User: The target is beta-soluble NSF attachment protein from Percomorphaceae.

Target sequence: MGRFTIAAKHHITIAEIYESELVDIEKVAMSTMDNPLLKYNAKEYFFKASLCHFIVDELNAKLAIEKYEEMFPAFTDSRELKLLKKLLEAHEEQNSEAFTEAVKEFDSVSRLDQWLTTMLLRIKKTIQGDAGDLK

Starting nanobody, numbered sequentially along the chain: QVQLAESGGGLVQPGGSLRLSCSASGGIDGFAEVGWYRQAPGKQRELVASILTIVPGFTNYADSVKGRFTISRDNVEKRVYLEMNNLKPEDTAVYYCNAYRGLDEYWGQGTQVTVSS

Predicted structure:
Amino acid sequence: MGRFTIAAKHHITIAEIYESELVDIEKVAMSTMDNPLLKYNAKEYFFKASLCHFIVDELNAKLAIEKYEEMFPAFTDSRELKLLKKLLEAHEEQNSEAFTEAVKEFDSVSRLDQWLTTMLLRIKKTIQGDAGDLK
Amino acid sequence: QVQLAESGGGLVQPGGSLRLSCSASGGIDGFAEVGWYRQAPGKQRELVASILTIVPGFTNYADSVKGRFTISRDNVEKRVYLEMNNLKPEDTAVYYCNAYRGLDEYWGQGTQVTVSS
């Protein structure tokens, strides 16, 4: 972790900011999944960690999901992983409408906080690759 | 229904300054991303600047406005501002506030900025 100059190379992308949070999110997920009283909450932390990988690209998300399912088998049947799979499919098909509808359906049952909705917005915006969309 | 309102447009001489303001019915503080786009006659709408809520101070600027324009968020007044300095004739356009509440996109009606002698 060195200090970086702001000159040409040091502009931090939104993906790099979420990647720096990923280490802390994964640590909390692992400690939560081992706690019998808090185990149910681990699903949300693995969901957040998966989205941090997703902002990088679809392959990173798929690999991370496989890793997380091995670590926490209950994640496989979670509503969170079911959403992630729908989002990966919509993203691969470049179907931003299906992406948005899947998120809204999830949100209608389990409210998404602003951190989650901002991350999902950034991922959605990478579907079209428009001029204002920066990873 | 969410409505975005822009203000602060007008006619200004080259080298002048303007401050655009964007507000939302129900408050702008519930929006994850707020930005300004502009459209000159016969051109495509283009991003001018944007700002995020959950990463305080994370801003993005079009190359053509870097160093001259500043986007900022005021949580007390619940507004997003675009400070435009050293304006040039090529900055003449309709400026639109754009904002996202969750994944839903909203647009204002636009405010005219004209930079002319």
């Amino acid at each position: 972790m060195g200090r970086f100059t702001i000159a040409a190379k040091h502009h931090i992308t939104i993906a790099e900011i979420y990647e720096s949070e990923l280490v802390d999110i994964e640590k909390v997920a692992m400690s939560t999944m081992d706690n019998p009283l808090l185990k149910y909450n681990a699903k949300e932390y693995f969901f957040k960690a998966s989205l941090c990988h997703f902002i990088v690209d679809e392959l990173n998300a798929k690999l991370a999901i496989e890793k997380y399912e091995e670590m926490f088998p209950a994640f496989t049947d979670s509503r969170e992983l079911k959403l992630l799979k729908k989002l990966l499919e919509a993203h691969e098909e470049q179907n931003s409408e299906a992406f948005t509808e899947a998120v809204k359906e999830f949100d209608s049952v389990s409210r998404l906080d602003q951190w989650l909705t901002t991350m999902l917005l950034r991922i959605k915006k990478t579907i079209q690759g428009d001029a204002g969309d920066l990873k | 229904q969410v409505q975005l309102a822009e203000s602060g447009g007008g006619l200004v001489q080259p080298g002048g300054s303007l401050r655009l303001s964007c507000s939302a019915s129900g408050g702008i503080d519930g929006f994850a991303e707020v930005g300004w786009y502009r459209q000159a006659p016969g051109k495509q709408r283009e991003l001018v600047a944007s700002i995020l809520t959950i990463v305080p101070g994370f801003t993005n600027y079009a190359d053509s406005v870097k160093g001259r324009f500043t986007i900022s968020r005021d949580n007390v007044e619940k507004r997003v501002y675009l400070e435009m300095n050293n304006l040039k004739p090529e900055d003449t356009a309709v400026y639109y506030c754009n904002a996202y509440r969750g994944l839903d996109e909203y647009w204002g009606q636009g405010t005219q900025v004209t930079v002319s002698s």

Model: Every structure and binding outcome here is a prediction from modelling, not a measurement.

User: Characterise the binding outcome of p.Phe31Leu + p.Ala32Leu + p.Tyr100Val.

Model: Severely impaired binding is predicted. In the starting baseline, CDR1's Phe31 grazes target Gln114, Ala32 sits against target Thr118, and CDR3's Tyr100 lies on target Leu121 and Lys125. The mutant has no reliable pose. Leucine may crowd alanine's spot, and valine lacks tyrosine's broad ring, but their effects cannot be separated.

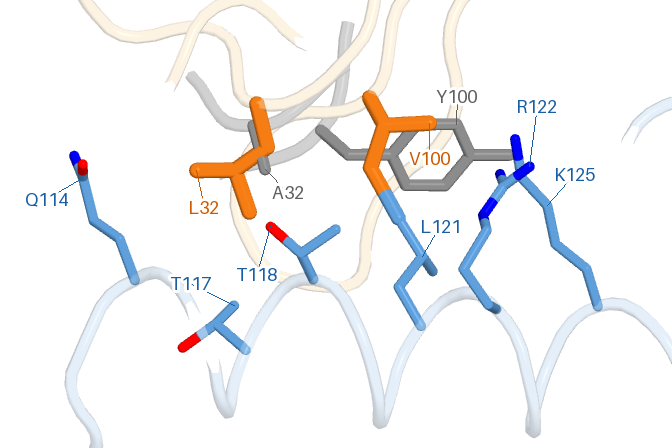
The p.Ala32Leu and p.Tyr100Val sites near target Thr118, Leu121 and Lys125, with old side chains gray, new ones orange and target residues blue. These views use one predicted model apiece and draw its polar contacts as dashes; some don't hold up in repeat predictions, and the text doesn't count them.

User: How does p.Phe58Ile + p.Tyr100Asp + p.Leu103Tyr change affinity?

Model: It probably lowers it sharply. CDR2's Phe58 normally covers target Thr13, Ile14 and Ile17. CDR3's Leu103 nestles among the target's helical Phe99, Thr100, Val103, Leu120, Leu121 and Lys124, with a backbone hydrogen bond to that lysine. Changing both, while charging binder position 100, may disrupt hydrophobic packing; no dependable pose emerges.

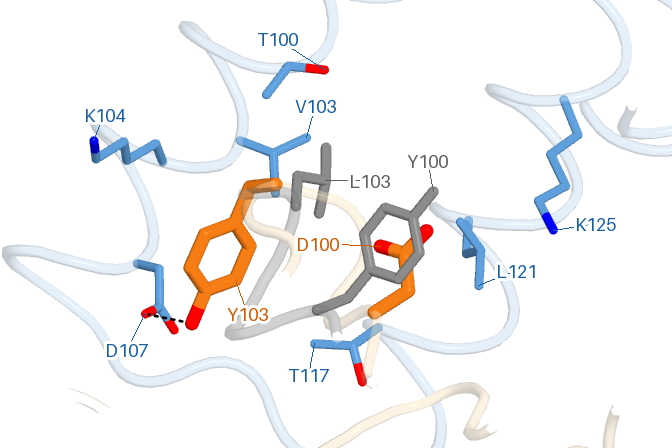
The p.Leu103Tyr and p.Tyr100Asp sites with target Val103, Leu121 and Lys125.

User: Following p.Gly30Leu + p.Tyr100Val, how does the binder compare with the baseline?

Model: It is predicted to bind far worse, with no settled placement. CDR1's Gly30 only brushes target Gln114, though leucine could restrict the loop. Valine again replaces the ring lying on target Leu121 and Lys125, making that loss a suspect.

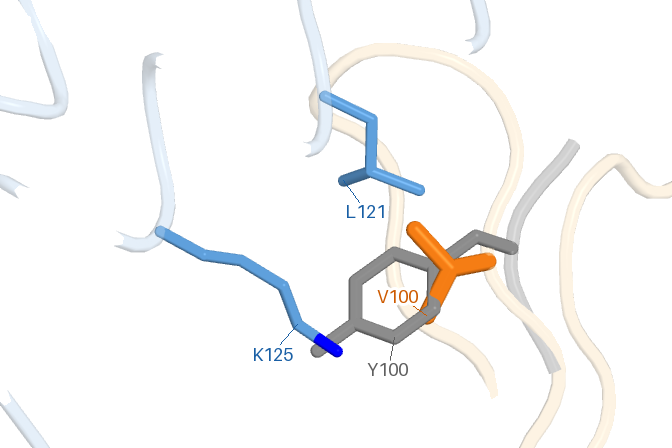
The p.Tyr100Val variant superimposed on the earlier pose, beside target Leu121 and Lys125.

User: What verdict would you give p.Ile54Phe + p.Tyr100Arg?

Model: Unfavourable; modelled binding drops steeply, and the pose is uncertain. CDR2's Ile54 fits against target Tyr18, Gln114, Trp115 and Thr118, where phenylalanine may be too bulky. Arginine, meanwhile, would bring positive charge near target Lys125.

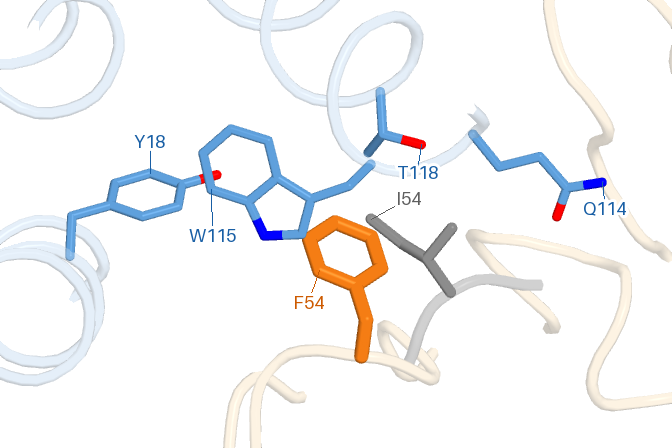
The p.Ile54Phe site among target Tyr18, Gln114, Trp115 and Thr118.

User: Is the p.Phe31Tyr + p.Glu33Met variant going to bind worse?

Model: Yes, much worse in the prediction, which finds no convincing arrangement. CDR1's Glu33 forms salt bridges with target Arg122 and Lys125, which neutral methionine cannot replace. That seems likelier to matter than adding a hydroxyl to the binder's peripheral Phe31.

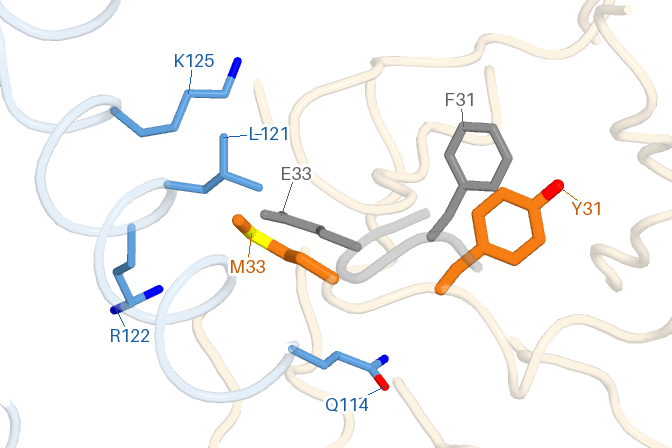
The p.Glu33Met and p.Phe31Tyr sites with target Gln114, Arg122 and Lys125.

User: Characterise the outcome of p.Gly30Tyr + p.Phe58Val + p.Leu103Tyr.

Model: Greatly weakened binding is expected, without a trustworthy pose. Binder position 30 gains bulk near target Gln114, valine offers less surface to target Ile14 and Ile17, and tyrosine may fit poorly in binder Leu103's largely nonpolar pocket. Any could contribute.

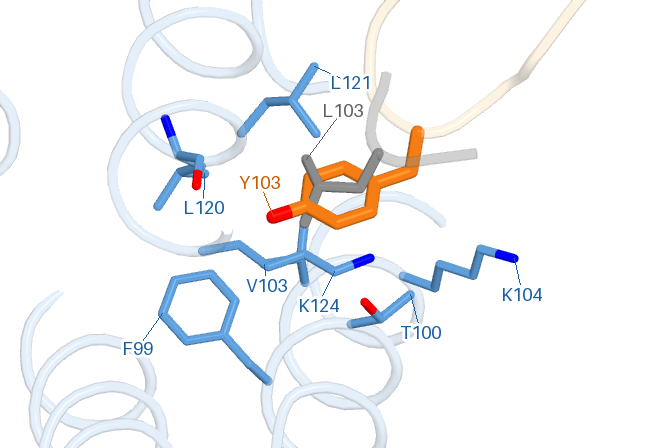
The p.Leu103Tyr site amid target Phe99, Val103, Leu120 and Leu121.

User: How does p.Phe31Ser + p.Glu33Phe + p.Thr53Leu change affinity?

Model: It probably reduces it greatly, and the new contacts cannot be assigned. The binder's Phe31 and CDR2's Thr53 both meet target Gln114 in the baseline. The acid pairing with target Arg122 and Lys125 is removed again, a plausible cause shared with the methionine design.

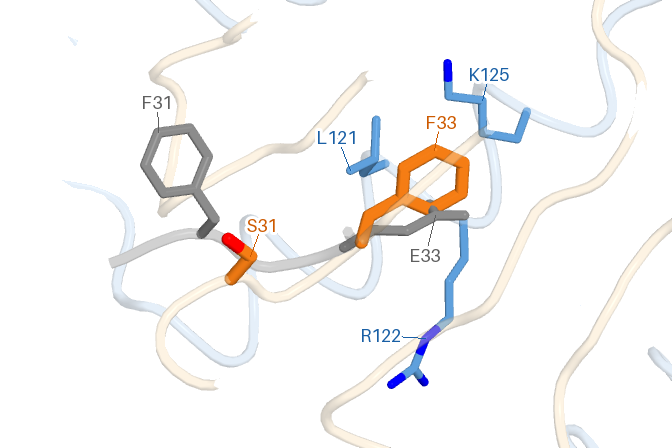
The p.Glu33Phe and p.Phe31Ser sites with target Leu121, Arg122 and Lys125.

User: After p.Phe58Ser + p.Tyr100Leu, how does the binder compare?

Model: Its computed binding is far weaker, and its position unresolved. Both mutations remove aromatic rings. Small, polar serine would leave target Ile14 and Ile17 exposed, and leucine may not span target Leu121 and Lys125 as tyrosine does.

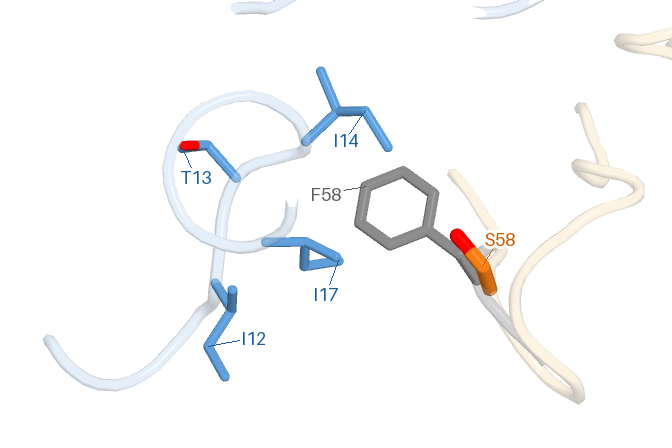
The p.Phe58Ser variant overlaid on the earlier pose, beside target Ile12, Thr13, Ile14 and Ile17.

User: What is your verdict on p.Thr53Ala + p.Asp104Ile?

Model: Favourable; predicted binding goes up, and this becomes the baseline. Binder Ala53 keeps threonine's contact with target Gln114. In CDR3, Asp104 gives up its salt bridge to target Lys104, and isoleucine only skims that lysine and target Thr100. The contacts do not explain the gain, but that bridge appears dispensable.

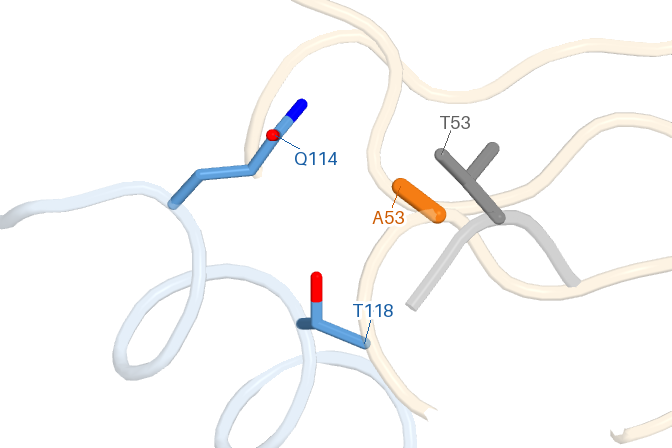
The p.Thr53Ala site beside target Gln114 and Thr118.

User: Is p.Gly30Ser + p.Ile54Leu going to bind worse?

Model: No, about equally in the model, so the baseline stays. Binder Ser30 grazes target Gln114 as glycine does. Binder Ile54, which in this baseline meets target Gln114 and Thr118, becomes a leucine meeting Gln114 and Trp115, while binder Ala53 loses its contact. This looks like an even exchange between similarly sized side chains.

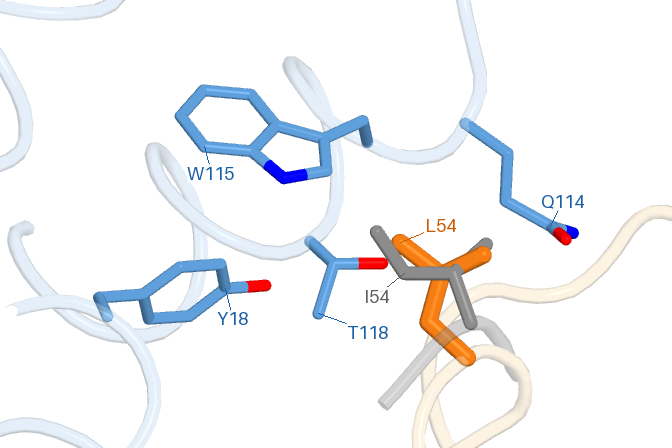
The p.Ile54Leu site with target Tyr18, Gln114, Trp115 and Thr118.

User: Characterise the outcome of p.Asp29Ser + p.Ile54Leu + p.Gly102Leu.

Model: Improved binding is predicted, and all three mutations enter the baseline. CDR1's Ser29 preserves the backbone hydrogen bond to target Gln114, and binder Leu54 now rests against target Tyr18, Trp115 and Thr118. CDR3's Gly102 hardly reaches target Thr117 and Leu121, whereas leucine lies against target Lys104 and Asp107, presumably along their carbon portions. Binder Ile104 also settles onto that lysine. The added CDR3 packing may help, though no mutation is isolated.

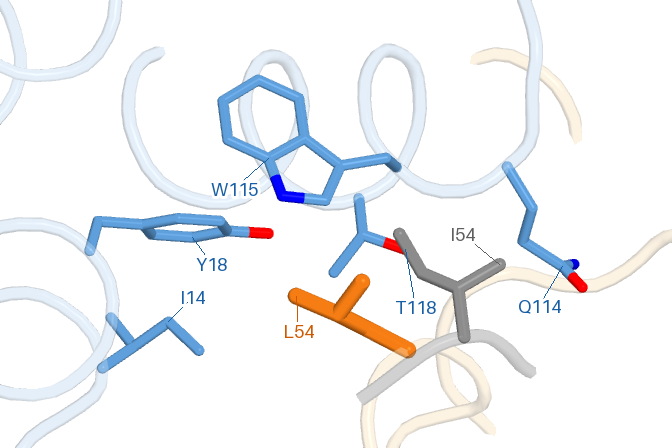
The p.Ile54Leu site with target Ile14, Tyr18, Trp115 and Thr118.

User: How does p.Leu54Phe + p.Leu103Gly change affinity?

Model: It probably lowers it drastically; no credible pose remains. Glycine would empty the pocket lined by target Phe99, Val103, Leu120 and Leu121. Phenylalanine may also crowd target Tyr18 and Trp115, as suspected earlier.

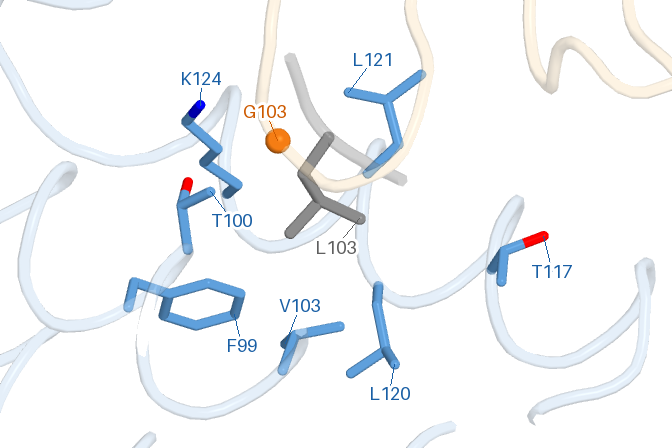
The p.Leu103Gly variant placed on the earlier pose, with target Phe99, Val103, Leu120 and Leu121.

User: Following p.Tyr100Trp + p.Leu102Phe + p.Leu103Gly, how does the binder compare?

Model: It is expected to bind far worse than the baseline and cannot be placed reliably. Larger rings replace the residues facing target Leu121 and Lys125, and target Lys104 and Asp107. They may fit badly, or simply fail to compensate for removing binder Leu103's side chain.

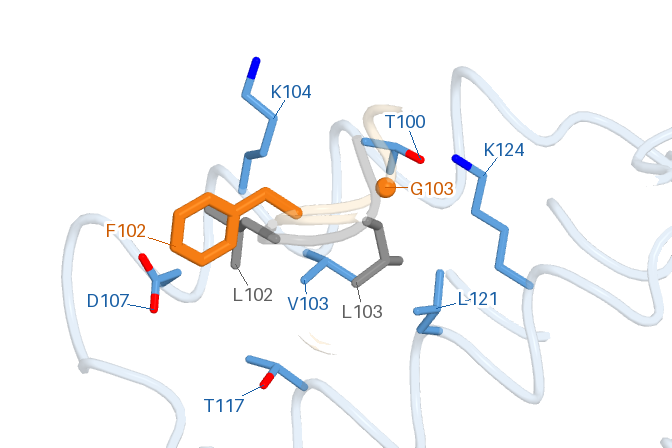
The p.Leu103Gly and p.Leu102Phe sites mapped onto the earlier pose, with target Val103, Lys104, Asp107 and Leu121.

User: What verdict would you give p.Thr59Phe + p.Leu103Thr?

Model: Unfavourable; computed binding goes down. CDR2's position 59 makes no lasting contact either way. Binder Thr103 hydrogen-bonds to target Thr100 and keeps the contacts with Leu120, Leu121 and Lys124, backbone bond included, but loses Phe99 and Val103. Binder Ala32 gains target Leu121, while binder Leu102 loses target Lys104. A new hydrogen bond seemingly cannot repay poorer hydrophobic filling.

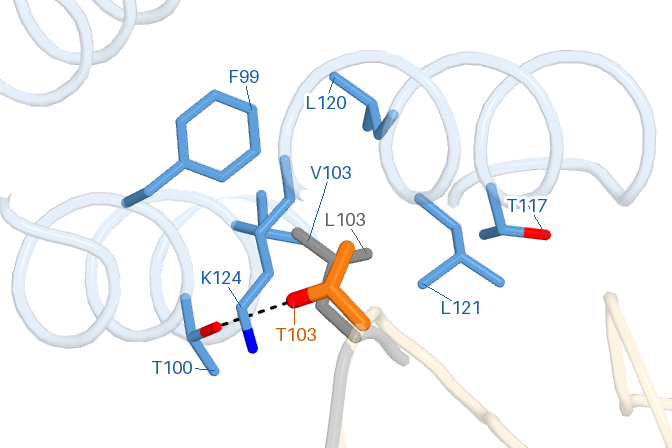
The p.Leu103Thr site with target Phe99, Thr100, Val103, Leu120 and Lys124.

User: Will p.Leu52Gly + p.Val55Ile + p.Leu102Val bind worse?

Model: Yes, far worse by prediction. In CDR2, glycine loses Leu52's contact with target Ile14, and position 55 has no persistent contact before or after. Binder Val102 still meets target Lys104 and Asp107, and binder Ala32 gains a backbone hydrogen bond to target Thr118. Uncovering Ile14, perhaps with a looser CDR2, is the likeliest explanation.

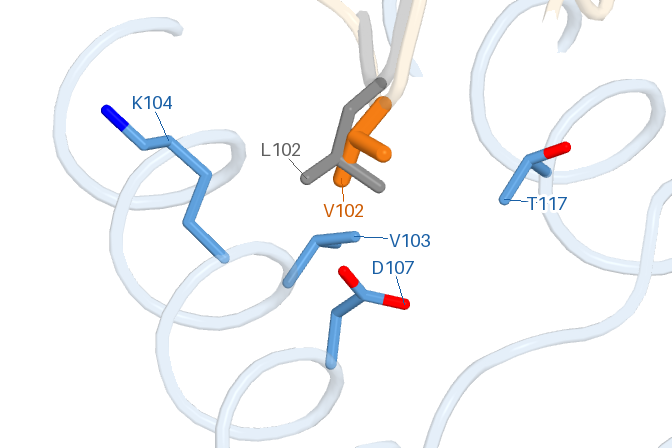
The p.Leu102Val site beside target Val103, Lys104, Asp107 and Thr117.

User: Characterise the outcome of p.Gly30Ser + p.Gly57Thr.

Model: Stronger binding is predicted, so both join the baseline. Binder Ser30 again just brushes target Gln114. CDR2's Thr57 lightly touches target Ala7, where glycine has no steady contact. Binder Phe31 loses a backbone hydrogen bond to target Gln114, and binder Ala53 loses its contact there. These changes hardly explain the gain; replacing glycines might stiffen the loops.

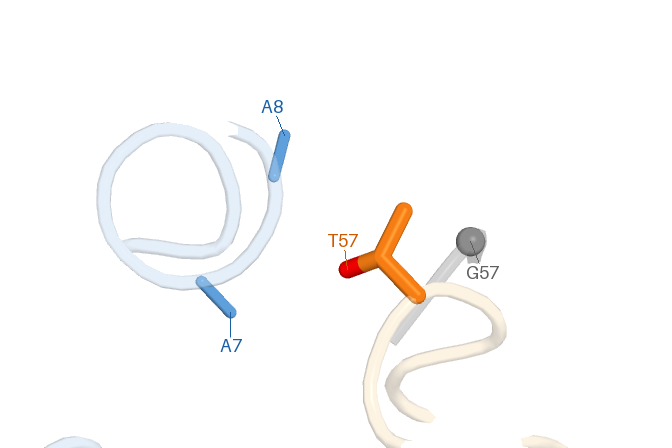
The p.Gly57Thr site near target Ala7 and Ala8.

User: Which design is best overall?

Model: The one carrying p.Asp29Ser + p.Gly30Ser + p.Thr53Ala + p.Ile54Leu + p.Gly57Thr + p.Gly102Leu + p.Asp104Ile. It is predicted to bind far better than the start, with moderate confidence in its interface.

Final sequence: QVQLAESGGGLVQPGGSLRLSCSASGGISSFAEVGWYRQAPGKQRELVASILALVPTFTNYADSVKGRFTISRDNVEKRVYLEMNNLKPEDTAVYYCNAYRLLIEYWGQGTQVTVSS

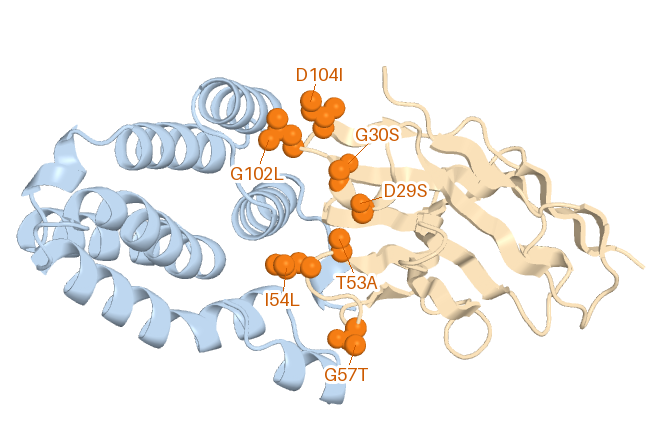
The whole final complex, with the target pale blue, the binder pale orange and side chains differing from the start as orange spheres.

User: What does this target want from a binder?

Model: The predictions favour hydrophobic coverage of a mostly helical surface, plus a well-placed acid, though every inference comes from combined mutations.

In CDR3, they favour Leu103 filling the pocket around target Phe99, Val103, Leu120 and Leu121, and Tyr100 across target Leu121 and Lys125. Aliphatic residues at binder positions 102 and 104 suit the surface around target Lys104.

In CDR2, they favour Leu52 against target Ile14 and Thr118, leucine or isoleucine at 54 near target Trp115, and aromatic Phe58 over target Ile12, Thr13, Ile14 and Ile17. Binder Val55 also meets target Phe4 in the final model.

In CDR1, they favour Glu33 pairing with target Arg122 and Lys125, small Ala32 against target Thr118, and a backbone hydrogen bond from position 29 to target Gln114.

They argue against neutralising binder Glu33, replacing its Tyr100, shrinking its Leu52 or Phe58, putting phenylalanine at 54, or swapping Leu103 for something smaller or more polar.